Minibinder design against a Parcubacteria spore coat protein

The target was a protein from the Parcubacteria group annotated as a spore coat protein, or possibly one domain of it.

Target sequence: MIQGVAIKKVTAHKSEDGFFAELAKAGEEIFHEIRQTSYSETSAGAIKAFHNHKEYWEMWCVIKGRAKIVLADIREDSPTKGEIEVVMTGEGDMKVIAIPPGVAHGYQVLGTTPMGIIYHAGKEYDPANPGIEEIPHDSPMIGFDWSAV

The site took in strand residues, adjoining loops and the target's C-terminal tail. The binder was a helical miniprotein of 72 residues.

Starting sequence: QIDFTEFYNELKEDLKENIDDEEKMKEIVAAWAKKAKGLEENQLEMAADVIALAFAAARKKRKKKKKKKKKQ

The predicted pose of the binder on its target:
């Protein structure tokens, strides 16, 4: 398990008219400061990886469709350096994933429908200084094989 | 509550133990699919996706293993 990564299983409270789910609450283990919340939808089969934010935490929740989330610890001084963690999540098994600064992260959309994901970031996006490292999804530095479907 | 990360990892281990027997791997996939039939509708889609992913990964490892045996 990558040091500092935390995962909360989300409980959906079903009713006749839908469901209610609490995602992230202050005081929970997964909770980190939120300076910006963003939402994206990604086409089925697409890979969006890897990104690394060295200065802030993110919390992720897949709320539409299904995804394989991949985390890779590339922090130089981490006791879990080199570890890769795979998380299956989305509709029917929603999770909130807390991602420490310096942990590379990405996902692949599963199934035949689009995937929707909420990002809670500890820093507001600054186009002049975005603070985002992009690493190719097939980089030997990480060594993750996405073609294993 | 089912956890599909654990589901996926357990299925992968079952397939890995039988990597040399494709018919046994197909039987394992069928048994896991049958166990999943009792899940709620939105969980059935996740189960199907995770089962397909695990089987494809196992078949890829089997092909790599066969290539290594022919490379002598």
């Amino acid at each position: 398990m990558i040091q500092g990564v935390a995962i909360k299983k989300v409980t959906a409270h079903k009713s006749e008219d839908g469901f209610f789910a609490e995602l992230a609450k202050a005081g929970e283990e997964i909770f980190h400061e939120i300076r910006q919340t963003s939402y994206s939808e990604t086409s089925a089969g697409a890979i969006k990886a890897f990104h690394n934010h060295k200065e802030y935490w993110e919390m992720w929740c897949v709320i539409k469709g299904r995804a394989k989330i991949v985390l890779a610890d590339i922090r130089e001084d981490s006791p879990t350096k080199g570890e890769i963690e795979v998380v299956m999540t989305g509709e029917g098994d929603m999770k909130v994933i807390a991602i420490p600064p310096g942990v590379a992260h990405g996902y692949q959309v599963l199934g035949t429908t689009p995937m929707g994901i909420i990002y809670h970031a500890g820093k507001e996006y600054d186009p002049a200084n975005p603070g985002i490292e992009e690493i190719p999804h097939d980089s030997p530095m990480i060594g993750f094989d996405w073609s294993a479907v | 509550q089912i956890d599909f990360t654990e589901f996926y990892n357990e299925l992968k281990e079952d397939l890995k133990e039988n990597i040399d027997d494709e018919e046994k791997m197909k039987e394992i996939v069928a048994a896991w699919a049958k166990k999943a039939k009792g899940l709620e509708e939105n969980q059935l889609e996740m189960a199907a996706d995770v089962i397909a992913l695990a089987f494809a990964a196992a078949r890829k490892k089997r092909k790599k293993k066969k290539k290594k045996k022919k490379k002598q």

All structures, gains and losses described here were computed, and none was measured. Mutations were always in the binder, and each variant was compared with its parent, the best design up to that point.

At the start, binder D3 formed salt bridges with target K9 and K95, while helix 1 touched target M88 and D93. Helix 3 of the binder ran past target R66, T89 and G90 toward S147 and V149 in the tail.

In a word, the prediction for M46Q was worse, and by a wide margin. Binder M46, in helix 3, had rested against target R66, T89 and G90, and the variant could not be placed reliably on the target. Glutamine is similar in length but polar, which suggested that this spot needed a hydrophobic side chain.

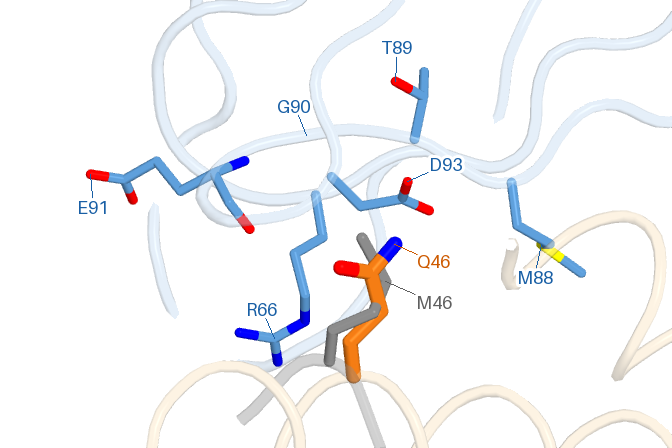
M46Q near target R66, M88, T89 and G90, with the old side chain in gray, the new one in orange and target residues in blue. Dashes in these pictures mark polar contacts in a single prediction; the description keeps to bonds found in a majority of the models.

The bottom line on Y8F with D49G was much poorer predicted binding. Binder Y8, in helix 1, had lain against target M88, and D49, in helix 3, had formed a salt bridge with target R66. No dependable binding mode emerged. The pair removed a hydroxyl and a charge and put a flexible glycine in a helix, any of which could have mattered.

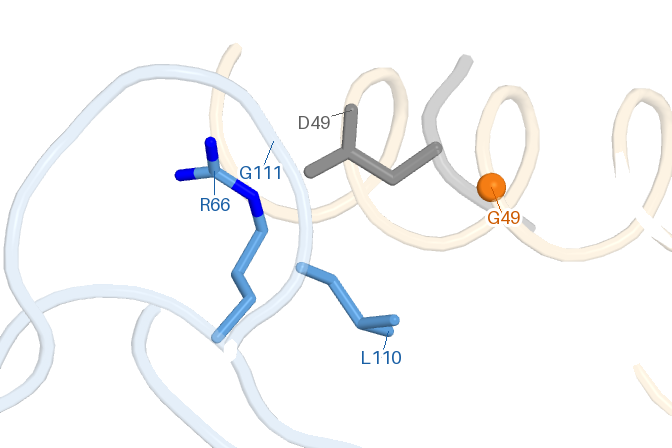
D49G near target R66, L110 and G111, with the variant overlaid on the parent's pose.

E45R with L53K was expected to make the binder bind far worse. In helix 3, E45 had paired with target R66 and L53 had touched target V149. Again the model found no convincing placement. Repulsion from R66 and a charge at a hydrophobic contact were both plausible causes.

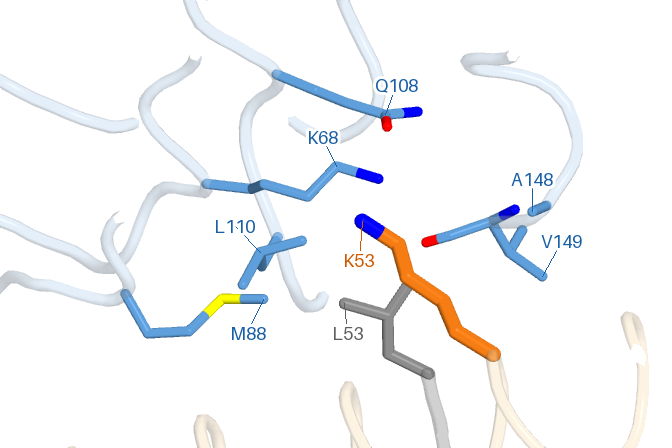
L53K near target K68, L110 and V149, with the variant overlaid on the parent's pose.

Modeling suggested that the binder gained affinity with M46F. The phenylalanine kept methionine's contacts with target R66, T89 and G90 and added M88 and D93, while binder D49 reached target G111. A broad, flat ring probably covered this stretch better, since the target's glycine leaves backbone exposed. This variant became the parent.

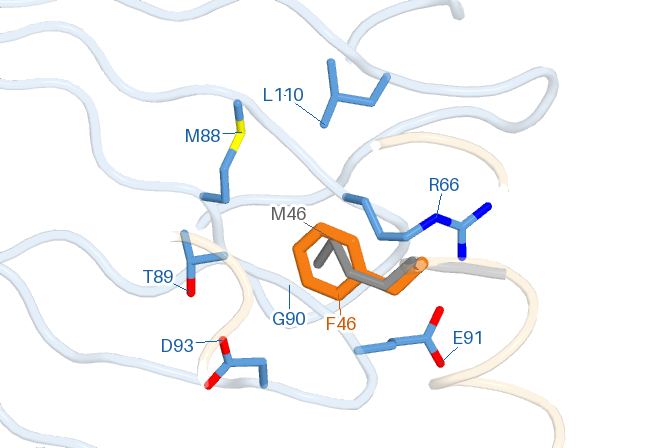
M46F among target R66, M88, T89, G90 and D93.

The predicted effect of K61Q was positive. Binder K61, in helix 3, had made no lasting contact, whereas glutamine hydrogen-bonded to the backbone of target V149. Binder K16 also met V149, V50 met target M88, and K64 hydrogen-bonded to target S147. The neutral amide seemed to help secure the tail, and the mutation was kept.

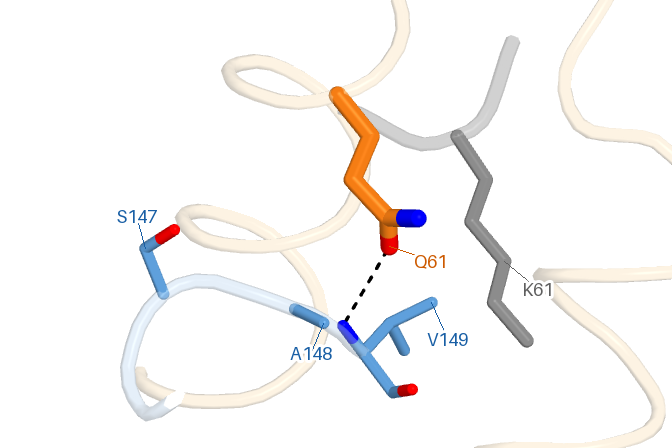
K61Q beside target S147, A148 and V149.

Summed up in a word, N42F was predicted to be worse. In the loop before helix 3, binder N42 had touched target G92, but the phenylalanine leaned on target E91 instead. The new contacts of binder V50 and K64 disappeared. A bulky ring beside an acidic side chain was probably a poor trade.

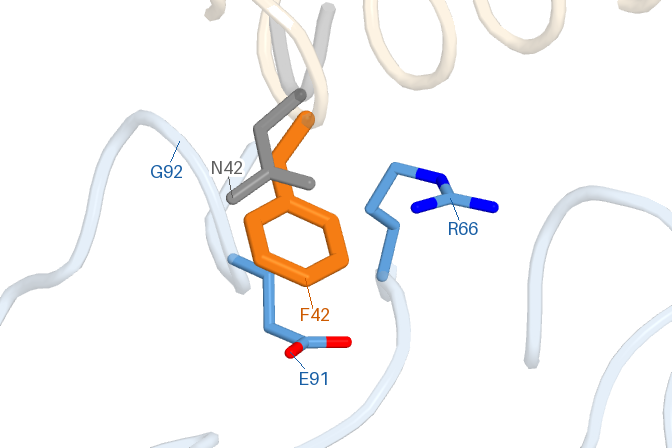
N42F near target R66, E91 and G92.

For F4M with M25L, the bottom line was improved predicted binding. In helix 1, M4 touched target D93 and kept the backbone hydrogen bond to it, just as F4 had. Position 25, in helix 2, made no lasting contact either way. Binder E45 settled against target R66 and F46 against target G92, while binder E40 lost a salt bridge with target K14. These shifts did not clearly explain the gain or single out either mutation, and both were carried forward.

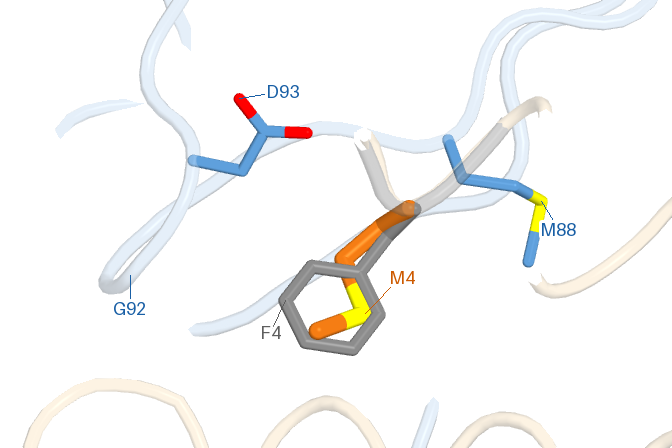
F4M near target M88, G92 and D93.

N42D with A57V made the binder bind far worse in the model. Binder N42 had only grazed target G92, and the aspartate formed a salt bridge with target K14. In helix 3, A57 had touched target A148 and V149, but valine kept only A148. Binder Y8 lost its contact with target V86 and a hydrogen bond it had by then formed with target K68. The branched valine may have crowded the tail, although the aspartate could also have shifted the binder.

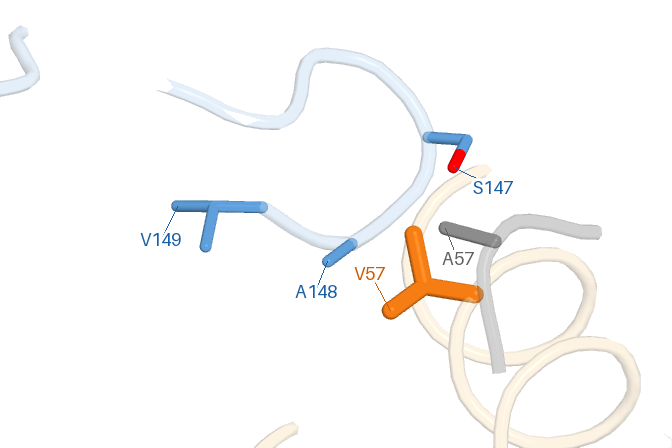
A57V beside target S147, A148 and V149.

Modeling suggested a large loss of affinity with F46V. Valine touched only target R66 and G92, giving up M88, T89, G90 and D93. Binder M4 picked up some of that surface, but Y8, Q43 and E45 all lost contacts. Hydrophobicity alone was apparently not enough at position 46, which also needed size.

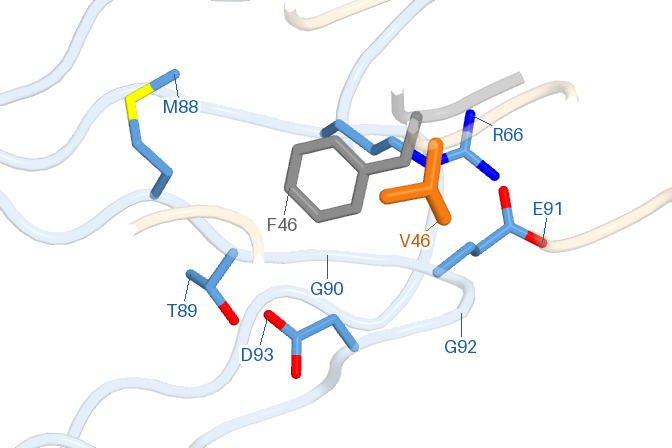
F46V near target R66, M88, T89, G90, G92 and D93.

The computed effect of Q43V was strongly negative. In the loop before helix 3, binder Q43 had hydrogen-bonded to the backbone of target G92. Valine still touched G92, but its side chain cannot make such a bond. Binder K64 also lost its bond to target S147, so the glutamine may have helped position the whole helix.

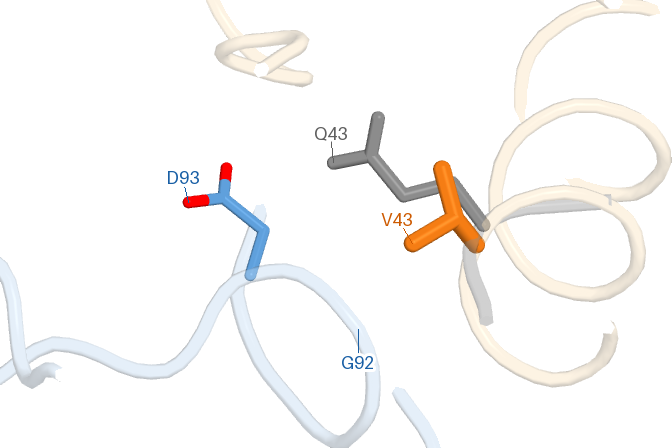
Q43V beside target G92 and D93.

In short, I2T with L15E was predicted to be far worse. Position 2, near the binder's N terminus, only brushed the target before and after. In helix 1, L15 had grazed target V149, and glutamate made fuller contact with it. However, binder K12 and K16 lost V149, and Y8 traded its hydrogen bond to target K68 for one to the V149 backbone. An acid may have been unwelcome at the target's hydrophobic final residue, though I2T could have contributed.

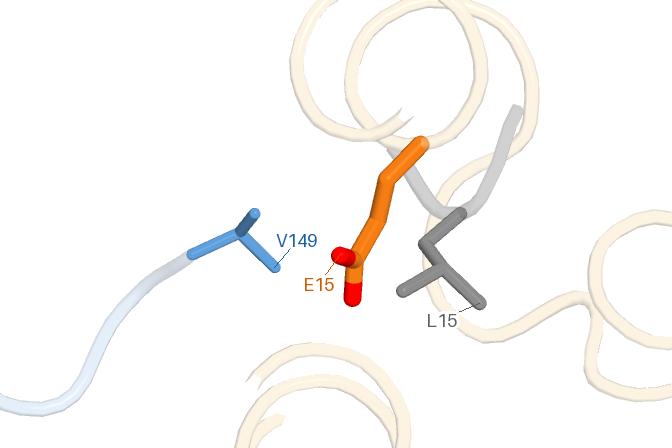
L15E beside target V149.

The bottom line on L15A with A57Y was much weaker predicted binding. Alanine at 15 no longer reached target V149, and tyrosine at 57 kept target A148 but lost V149. Binder Y8 again parted from target K68 and V86. Lost hydrophobic cover at 15 and excess bulk at 57 were both possible causes.

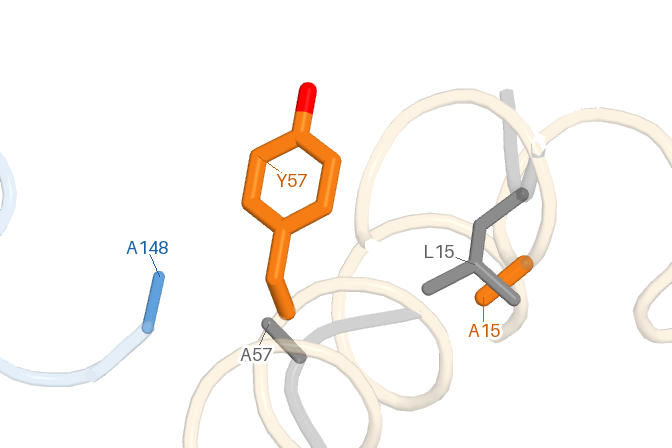
A57Y and L15A with target A148, the parent binder overlaid on the new pose.

K16I with A57I was expected to make the binder bind far worse. Binder K16, in helix 1, had touched target V149, which I16 did not. I57 kept both target A148 and V149, yet binder Y8 once more lost target K68 and V86. Every larger residue tried at 57 accompanied this shift, hinting at limited room, but none was tested alone.

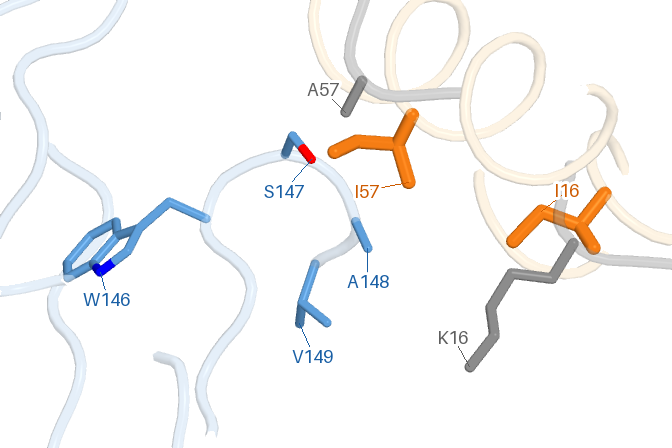
A57I and K16I near target W146, S147, A148 and V149.

Modeling suggested that the binder gained affinity with K12T and K64R. In helix 1, threonine kept lysine's contact with target V149. In helix 3, arginine kept the salt bridge with target D145, lay against target S147 and hydrogen-bonded to its backbone. Binder F46, L53 and A58 gained target L110, K68 and V149 respectively, while V50 lost M88 and A57 lost V149. Arginine's broad charged group may have suited the tail, but the credit could not be divided. Both mutations were kept.

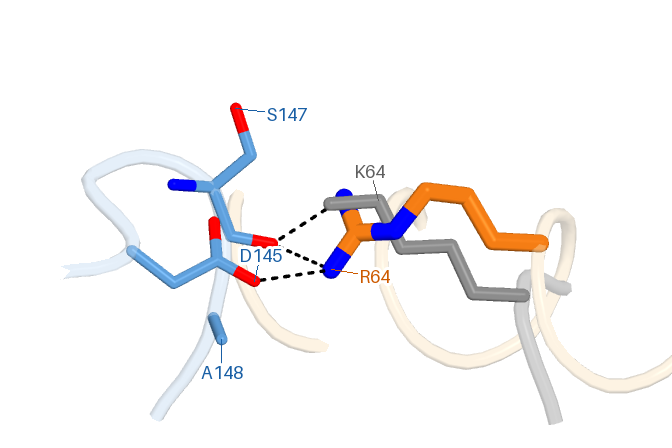
K64R beside target D145, S147 and A148.

The predicted effect of T5Y was strongly negative. Binder T5, in helix 1, had hydrogen-bonded to the backbone of target M88. Tyrosine gave up that bond and lay on target V86 and M88, while binder Y8 lost V86 and F46 lost target L110. The added surface apparently did not repay the missing bond and the disturbed packing.

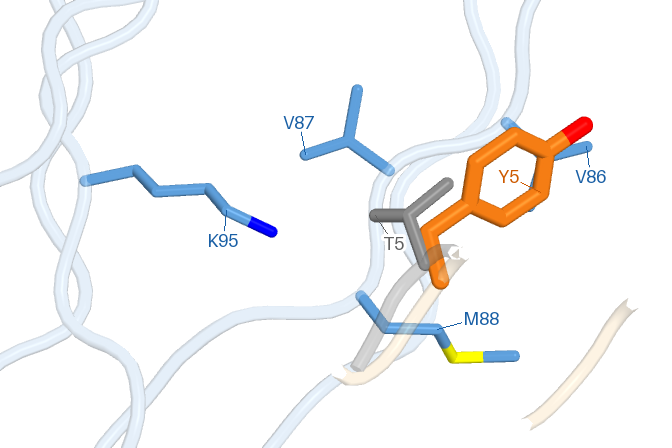
T5Y near target V86, V87, M88 and K95.

Put briefly, T5I with T12F was predicted to be far worse. Isoleucine touched target M88 without the hydrogen bond, and phenylalanine lost T12's contact with target V149. Binder Y8 also lost target K68 and V86. This fitted a need for threonine's small, polar side chain at 5, though T12F may have shared the blame.

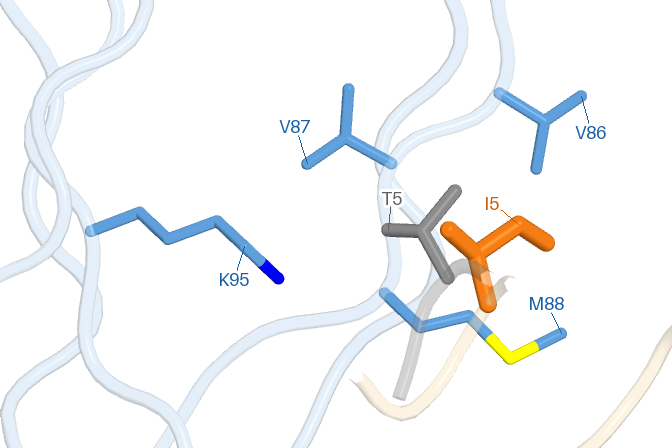
T5I near target V86, V87, M88 and K95.

The best design carried F4M, K12T, M25L, M46F, K61Q and K64R. Its predicted binding was far better than that of the starting design, and its interface was modeled with confidence.

Final sequence: QIDMTEFYNELTEDLKENIDDEEKLKEIVAAWAKKAKGLEENQLEFAADVIALAFAAARKQRKRKKKKKKKQ

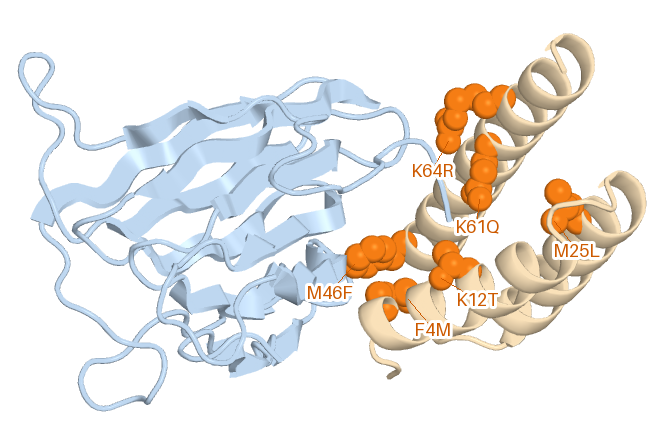
The final complex, with the target in pale blue, the binder in pale orange and side chains that differ from the start as orange spheres.

Overall, the predictions favored a large aromatic residue at binder position 46, covering target R66 and the M88 to D93 stretch. They also favored polar side chains that bond to exposed target backbone: T5 to M88, Q43 to G92 and Q61 to V149. With less direct evidence, they favored acids at binder 45 and 49 for target R66, Y8 for target K68 and V86, and L53 for target K68 and L110. The target's tail was best served by R64 at D145 and S147, a small residue at 57, and T12, L15 and K16 around V149. The changes they disfavored were a polar or small residue at 46, hydrophobic replacements at 5, 42 or 43 and, more tentatively, added bulk at 57 or positive charge facing target R66.